The target is a putative restriction endonuclease domain-containing protein from Cyanobacteriota.

Target sequence (possibly a single domain): MIIEILSPKTAATDRGLKKQLYQDVFRTPDYFWFDPNSLEFKGFHLVDGEYEELPPNQQGWLWSKQLGLYLGIYESKLRFFSAEGQLIPIPQEVAEQEQQQRVQAEQQLTEMESLLSQYRERFGELPE

Starting nanobody binder, numbered sequentially along the chain: EVQLVESGGGLVQAGGSLRLSCVASGIDVRLSNLAWYRQPPGNERDWVATIVGGDIIYADSVKGRFTVSRDNAKNTLYLQMNSLEPEDTATYYCWDNGNNIWGQGTLVTVSS

Structure prediction before any mutation:
Amino acid sequence: MIIEILSPKTAATDRGLKKQLYQDVFRTPDYFWFDPNSLEFKGFHLVDGEYEELPPNQQGWLWSKQLGLYLGIYESKLRFFSAEGQLIPIPQEVAEQEQQQRVQAEQQLTEMESLLSQYRERFGELPE
Amino acid sequence: EVQLVESGGGLVQAGGSLRLSCVASGIDVRLSNLAWYRQPPGNERDWVATIVGGDIIYADSVKGRFTVSRDNAKNTLYLQMNSLEPEDTATYYCWDNGNNIWGQGTLVTVSS
Repeated sequence: MIIEILSPKTAATDRGLKKQLYQDVFRTPDYFWFDPNSLEFKGFHLVDGEYEELPPNQQGWLWSKQLGLYLGIYESKLRFFSAEGQLIPIPQEVAEQEQQQRVQAEQQLTEMESLLSQYRERFGELPE
Repeated sequence: EVQLVESGGGLVQAGGSLRLSCVASGIDVRLSNLAWYRQPPGNERDWVATIVGGDIIYADSVKGRFTVSRDNAKNTLYLQMNSLEPEDTATYYCWDNGNNIWGQGTLVTVSS
């Protein structure tokens, strides 16, 4: 699978000659291009030696058989989505989620300790 | 079948305003990667603006003067053009990236 990032210098080559080379010489099963300046996004799948343009789903996402993932535009960037439609987080997002979960767990523990404290003041030790 | 129909073009004086419409069928404008392009007389099509999801981006030449919006109930994409200049004279097209479908275009002429 190949994803070309278009630029003014390379765009004509990426749409033309490179696409033909990936089709005829390398036989790359999935070929995508993305223009970060205009958000143009196209994908092609090799069928019987020729690229056929991938149709978008309702969200505008393109399916990659090689990855088993969707590719789509999110917050002006090219991103991956699971078959179930979930955004695949980048490493920074994973780290942020883990820190938030840690903070929430500590808050829940603190709240539970407070509730147990209130119970003990009112009713004494908890039964076993 | 996907169809896009532009309207709202016309003759306007420099400094004036005009609002273009692109009525879509066969797609949902909320979910589609849609763009405005323009073709000045005797020239190639130039990118103007794109709307996809919650993102709207503009070419530098129109930033601050043009605004894209959509009306989901009418399945319509709009281009509000303010502070028009003679260089904005072109046929304006709306484009559905996903299906590679163009409208027939609407002509905007800006006189000095």

All structures and outcomes here are computed predictions, and none rests on a binding measurement.

## Trial 1: I57L and G98Y

Q: In the binder's CDR2, I57 rests against target S38 and L39, while G98 in CDR3 only grazes target E53 and P56. What happens with I57L and G98Y?

A: Predicted affinity is much lower, and the starting design remains the parent sequence. No reliable binding pose emerges. Either the reshaped side chain at 57 or the added ring at 98 could be responsible.

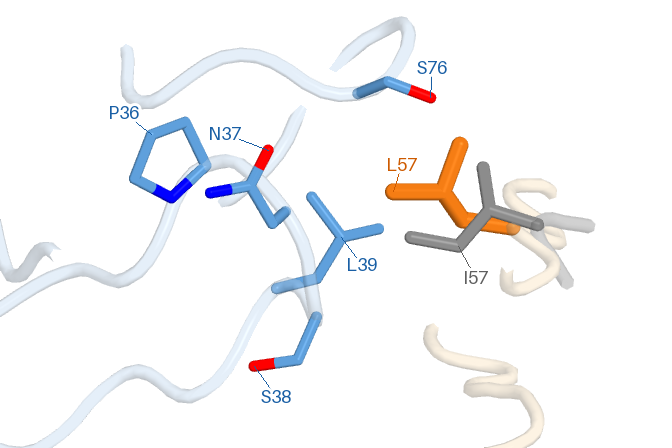
I57L near target P36 to L39 and S76, with the old side chain gray, the new one orange and target residues blue. Only one of the repeated predictions is pictured each time, with dashes for its possible hydrogen bonds; the text counts only contacts that most of the models share.

## Trial 2: N33D and T50V

Q: Binder N33 in CDR1 hydrogen-bonds to the backbone of target L39. Binder T50 in CDR2 hydrogen-bonds to the target's S38 backbone and leans on L39. How do N33D and T50V fare?

A: The pair gives much lower predicted affinity and is dropped. The binder's placement becomes uncertain. Both edits remove a side-chain hydrogen-bond donor, so lost bonds to the target backbone are a plausible cause.

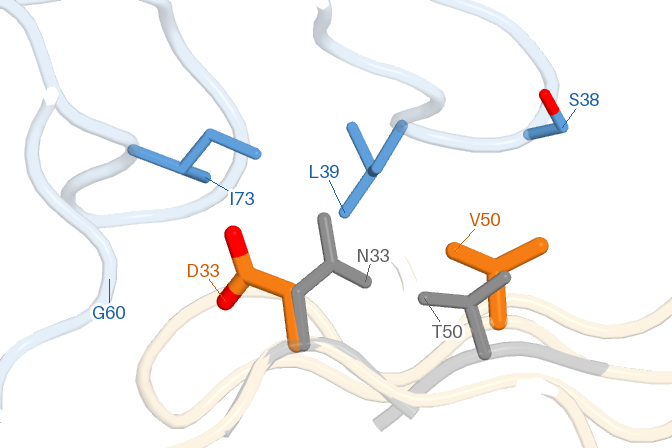
N33D and T50V overlaid on the parent's pose, near target S38, L39, G60 and I73.

## Trial 3: L31I

Q: Binder L31 in CDR1 lies against target Q58. Does L31I make a difference?

A: Predicted affinity is about the same, so the parent sequence stays. I31 also lies against Q58, suggesting that this contact is indifferent to where the side chain branches.

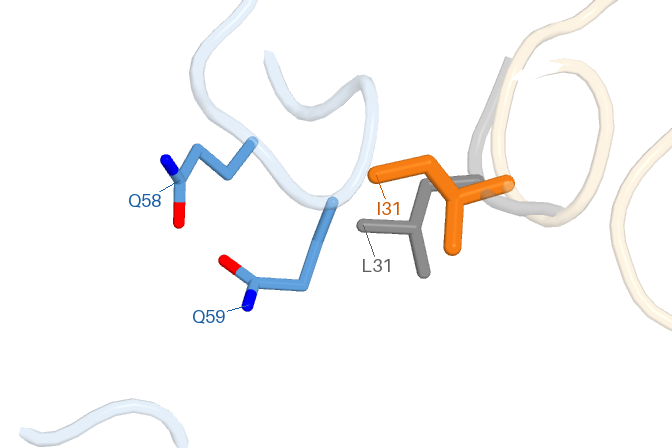
L31I beside target Q58 and Q59.

## Trial 4: T50Y and G98D

Q: Binder T50 bonds to the target's S38 backbone and touches L39, and binder G98 skims target E53 and P56. What follows from T50Y with G98D?

A: Predicted affinity falls far below the parent's, and neither edit is kept. There is no trustworthy pose to inspect. Tyrosine may be too long to replace threonine's hydrogen bond, or aspartate may be repelled by target E53.

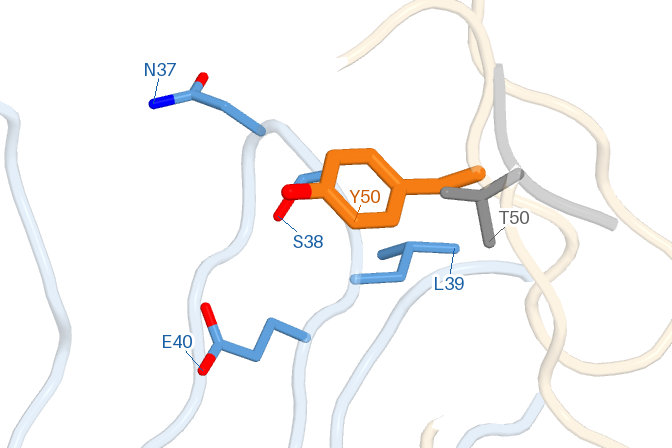
T50Y overlaid on the parent's pose, near target N37 to E40.

## Trial 5: N97V

Q: In CDR3, binder N97 hydrogen-bonds to the backbone of target F41, and its own backbone bonds to target K42. What does N97V do?

A: This edit alone makes predicted affinity much lower and is discarded. The model finds no convincing pose. Valine's side chain cannot hydrogen-bond, which suggests that the amide's link to the target strand matters.

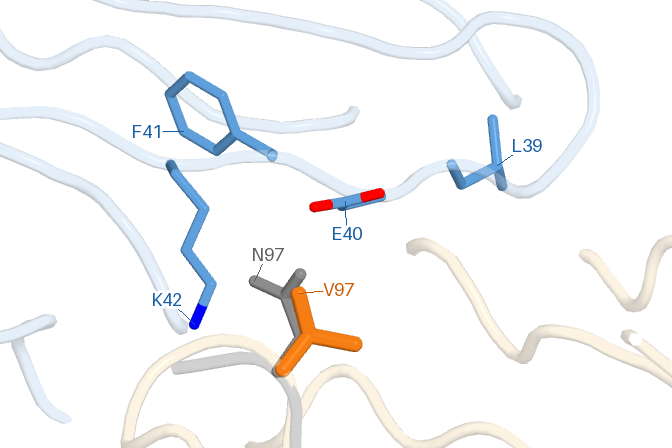
N97V overlaid on the parent's pose, along target L39 to K42.

## Trial 6: N33V and G98V

Q: Binder N33 bonds to the target's L39 backbone, and binder G98 hardly reaches target E53 and P56. How does the design respond to N33V and G98V?

A: With much lower predicted affinity, the variant is set aside. Its pose is unresolved. Valine cannot make the side-chain hydrogen bond at 33 and may fit poorly at 98, but the two effects cannot be separated.

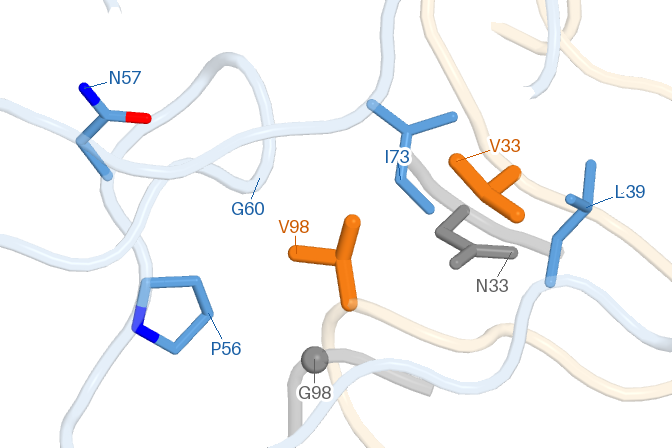
N33V and G98V near target L39, P56, N57, G60 and I73.

## Trial 7: I57N and G98F

Q: Binder I57 sits on target S38 and L39, and binder G98 is just within reach of target E53 and P56. What comes of I57N and G98F?

A: Predicted affinity is higher, and this becomes the parent sequence. Binder N57 still touches target L39 and adds hydrogen bonds to S76 and the N37 backbone. Binder F98 nestles against target F41, P56, G60 and L62, with its backbone bonding to K42. Elsewhere, binder T50 gains packing against S38 and V52 against L39, while W95 loses contact with K42.

The amide probably suits the polar target loops, and the ring probably covers a hydrophobic patch that glycine left bare, though neither edit can claim the gain alone. Trial 1 had a similar ring at 98, so its loss may stem from tyrosine's hydroxyl or from the residue at 57.

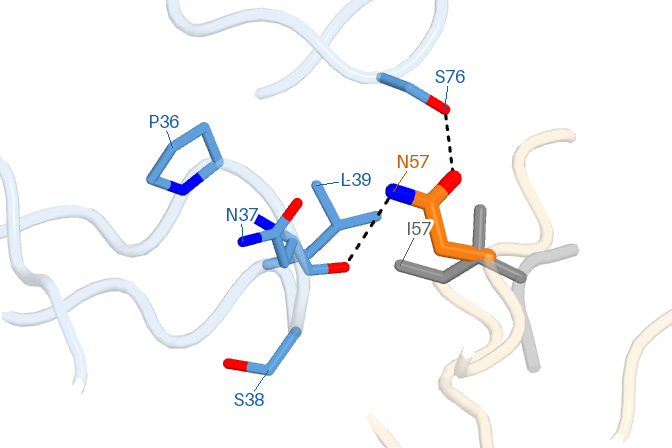
I57N near target P36 to L39 and S76.

## Trial 8: D55G

Q: Binder D55 in CDR2 presses against target E75 and S76 and hydrogen-bonds to their backbone. What is the effect of D55G?

A: The edit yields higher predicted affinity and is carried forward. G55 only brushes target L39 and S76. Binder N57 gains a hydrogen bond to the target's P36 backbone, while T50 stops packing against S38. Glycine may let the loop settle more comfortably, and it removes a negative charge next to E75, which could outweigh the lost contacts.

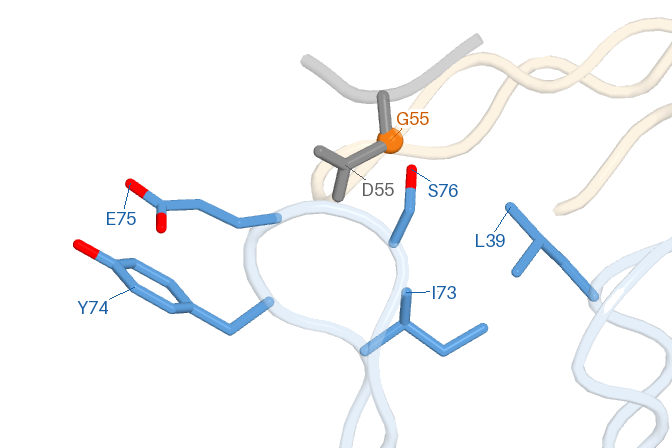
D55G near target L39 and I73 to S76.

## Trial 9: N33R

Q: Binder N33 still hydrogen-bonds to the backbone of target L39. Where does N33R take the design?

A: Predicted affinity ends up much lower, so N33 stays. No dependable pose is found. Arginine can donate hydrogen bonds, but its length or charge probably does not suit this spot.

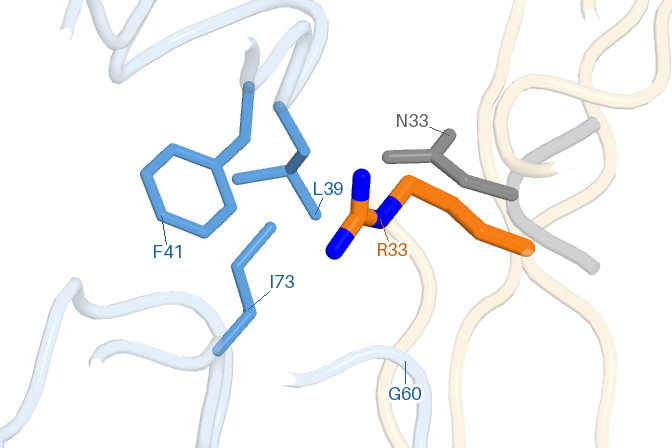
N33R near target L39, F41, G60 and I73.

## Trial 10: L31Y

Q: In the current parent sequence, binder L31 makes only glancing contact with target Q58. What does L31Y bring?

A: Predicted affinity is essentially unchanged, and L31 is retained. Y31 skims target Q58, Q59 and G60 without settling on them. Together with L31I, this suggests a tolerant position at the rim of the interface.

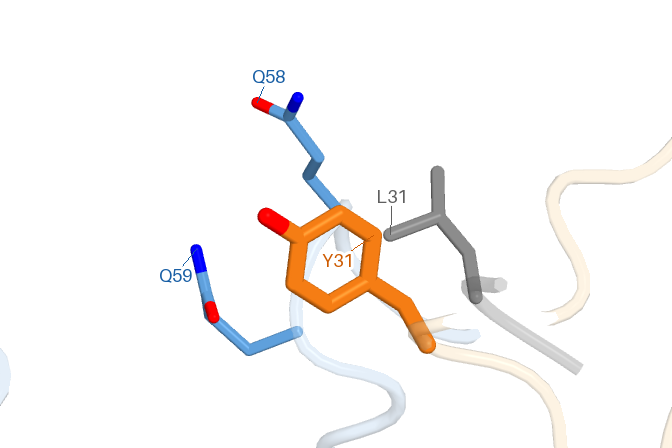
L31Y beside target Q58 and Q59.

## Trial 11: F98I

Q: Binder F98 rests on target F41, P56 and L62. How does F98I compare?

A: Much lower predicted affinity rules the edit out. The binder no longer has a well-defined pose. Isoleucine is also hydrophobic, so the patch seems to need the reach and flat shape of the phenyl ring as well.

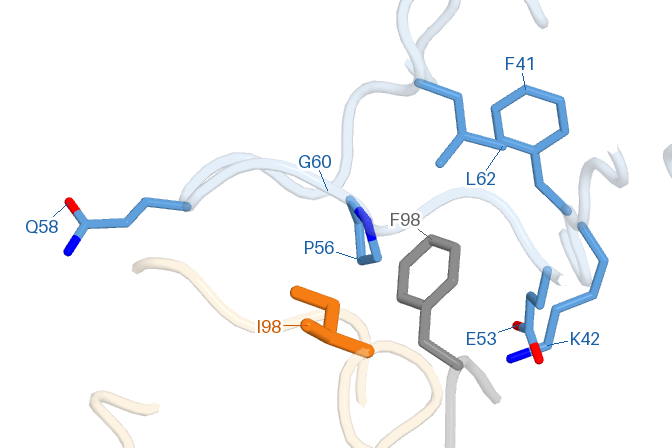
F98I among target F41, K42, E53, P56, Q58, G60 and L62.

## Trial 12: N33H and G53S

Q: Binder N33 bonds to the target's L39 backbone, and binder G53 in CDR2 has no lasting contact with the target. What results from N33H and G53S?

A: Predicted affinity is higher, and both edits join the parent sequence. H33 keeps the backbone bond and also packs against L39, while S53 hydrogen-bonds to the backbone of target Q59. Histidine may fit because it is a compact, often neutral donor, unlike aspartate, valine or arginine. Either edit, or both, could account for the gain.

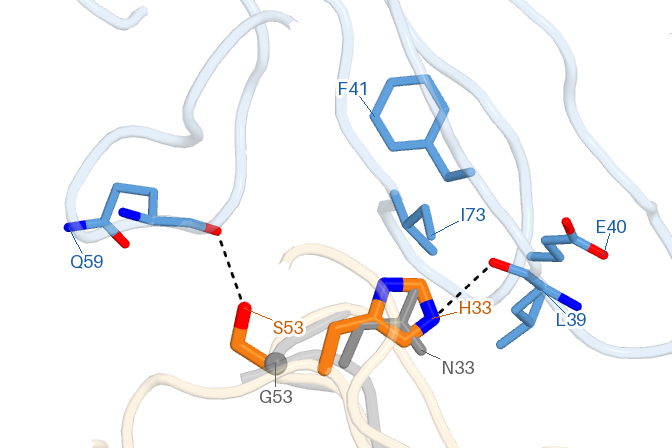
N33H and G53S near target L39 to F41, Q59 and I73.

## Trial 13: N97G

Q: Binder N97 bonds to the target's F41 backbone and, through its own backbone, to target K42. What happens with N97G?

A: The variant has much lower predicted affinity and is rejected. G97 keeps the bond to K42 but loses the one to F41. Binder F98 slips off target F41 and L62 and touches G60, while binder T50 regains packing against S38. Asparagine thus appears both to anchor CDR3 and to position the neighbouring ring.

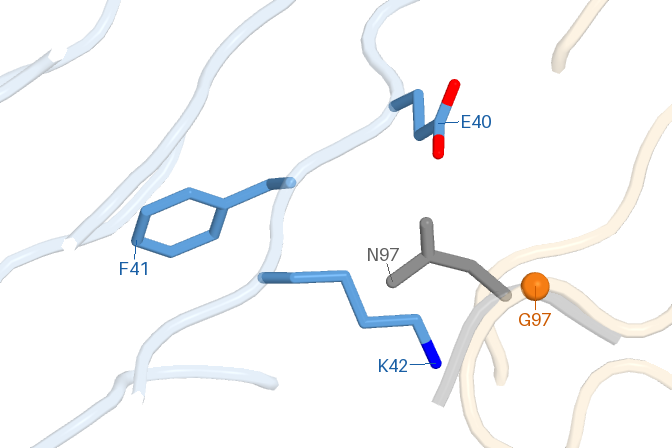
N97G beside target E40, F41 and K42.

## Trial 14: G55I

Q: Binder G55 lightly touches target L39 and S76. What does G55I change?

A: Predicted affinity is lower, so glycine stays. I55 packs against target Y74, E75 and S76, but binder G54 loses its backbone-to-backbone hydrogen bonds with E75 and S76, and binder H33 stops packing against L39. Since glycine also outperforms aspartate here, a side chain at 55 probably hinders the loop's fit even when it makes contacts of its own.

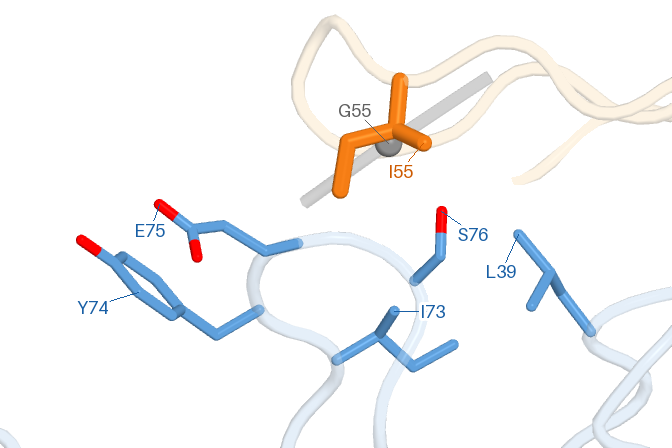
G55I near target L39 and I73 to S76.

## Trial 15: N97L and F98M

Q: Binder N97 bonds to target F41 and K42, and binder F98 covers target F41, P56 and L62. How do N97L and F98M perform together?

A: They leave predicted affinity much lower and are not adopted. No credible pose remains. Losing the amide and losing the ring have each been costly alone, so both edits may contribute.

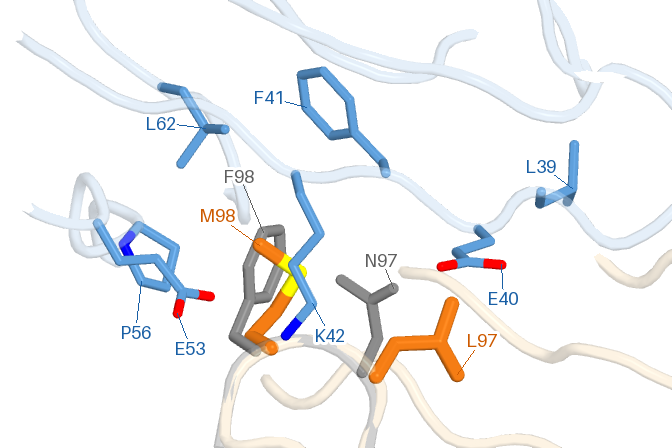
N97L and F98M overlaid on the parent's pose, near target L39 to K42, E53, P56 and L62.

## Trial 16: F98R and N100E

Q: Binder F98 lies on target F41, P56 and L62, while binder N100 in CDR3 scarcely meets target K42. What is the result of F98R and N100E?

A: Predicted affinity comes out lower, and the parent sequence stands. R98 touches P56 and bonds to K42 through its backbone, but leaves F41 and L62. E100 packs against K42 and forms a salt bridge with it, yet sits near the like-charged target E53. Binder H33 loses its packing against target L39, as does W95 against E40. The salt bridge apparently cannot offset the lost packing and possible repulsion.

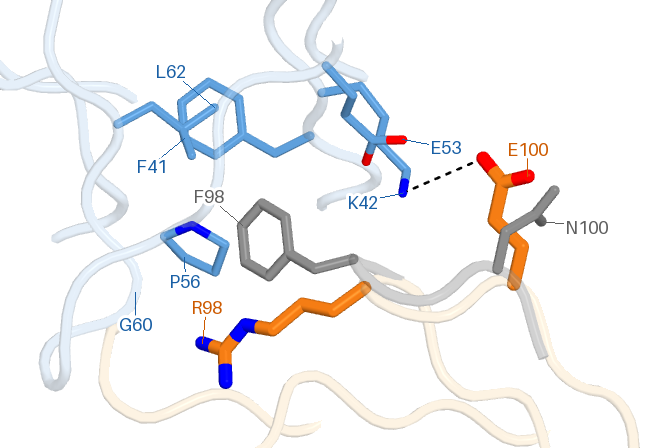
F98R and N100E near target F41, K42, E53, P56, G60 and L62.

## What this target wants

The best design comes from trial 12. It carries N33H, G53S, D55G, I57N and G98F, and has much higher predicted affinity than the start, with a confidently modelled interface.

Final sequence: EVQLVESGGGLVQAGGSLRLSCVASGIDVRLSHLAWYRQPPGNERDWVATIVSGGINYADSVKGRFTVSRDNAKNTLYLQMNSLEPEDTATYYCWDNFNNIWGQGTLVTVSS

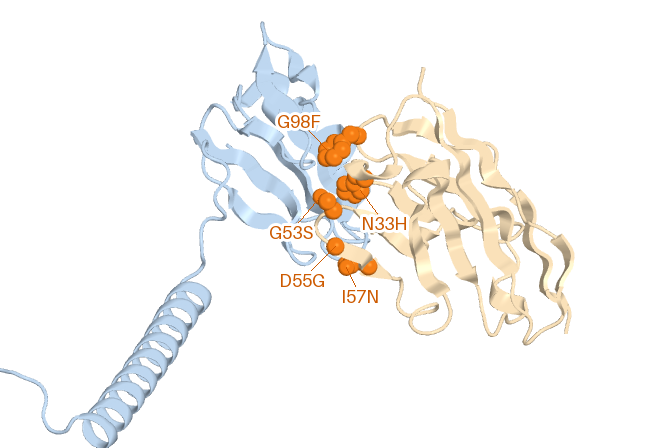
The final complex, with the target pale blue, the binder pale orange and side chains that differ from the start as orange spheres.

The predictions favor compact polar side chains that hydrogen-bond to the target's backbone from P36 to F41. Binder N57 reaches P36 and N37, T50 reaches S38, H33 reaches L39 and N97 reaches F41. The evidence is clearest for N97, since H33 and N57 arrive in paired edits and T50 is only replaced in pairs.

They also favor phenylalanine at binder position 98, over target F41, P56 and L62, and glycine at 55, beside the G54 backbone bonds to target E75 and S76. Binder S53 adds a bond to the target's Q59 backbone. Binder W47, V52 and W95 pack against target N37 and S38, I73, and E40 respectively, though no edit tests them. Position 31 tolerates leucine, isoleucine or tyrosine.

The predictions argue against removing the amide at binder 97, trading away the phenyl ring at 98, placing arginine at 33 or adding bulk at 55. New contacts appear to help only when the existing backbone bonds and hydrophobic packing largely survive.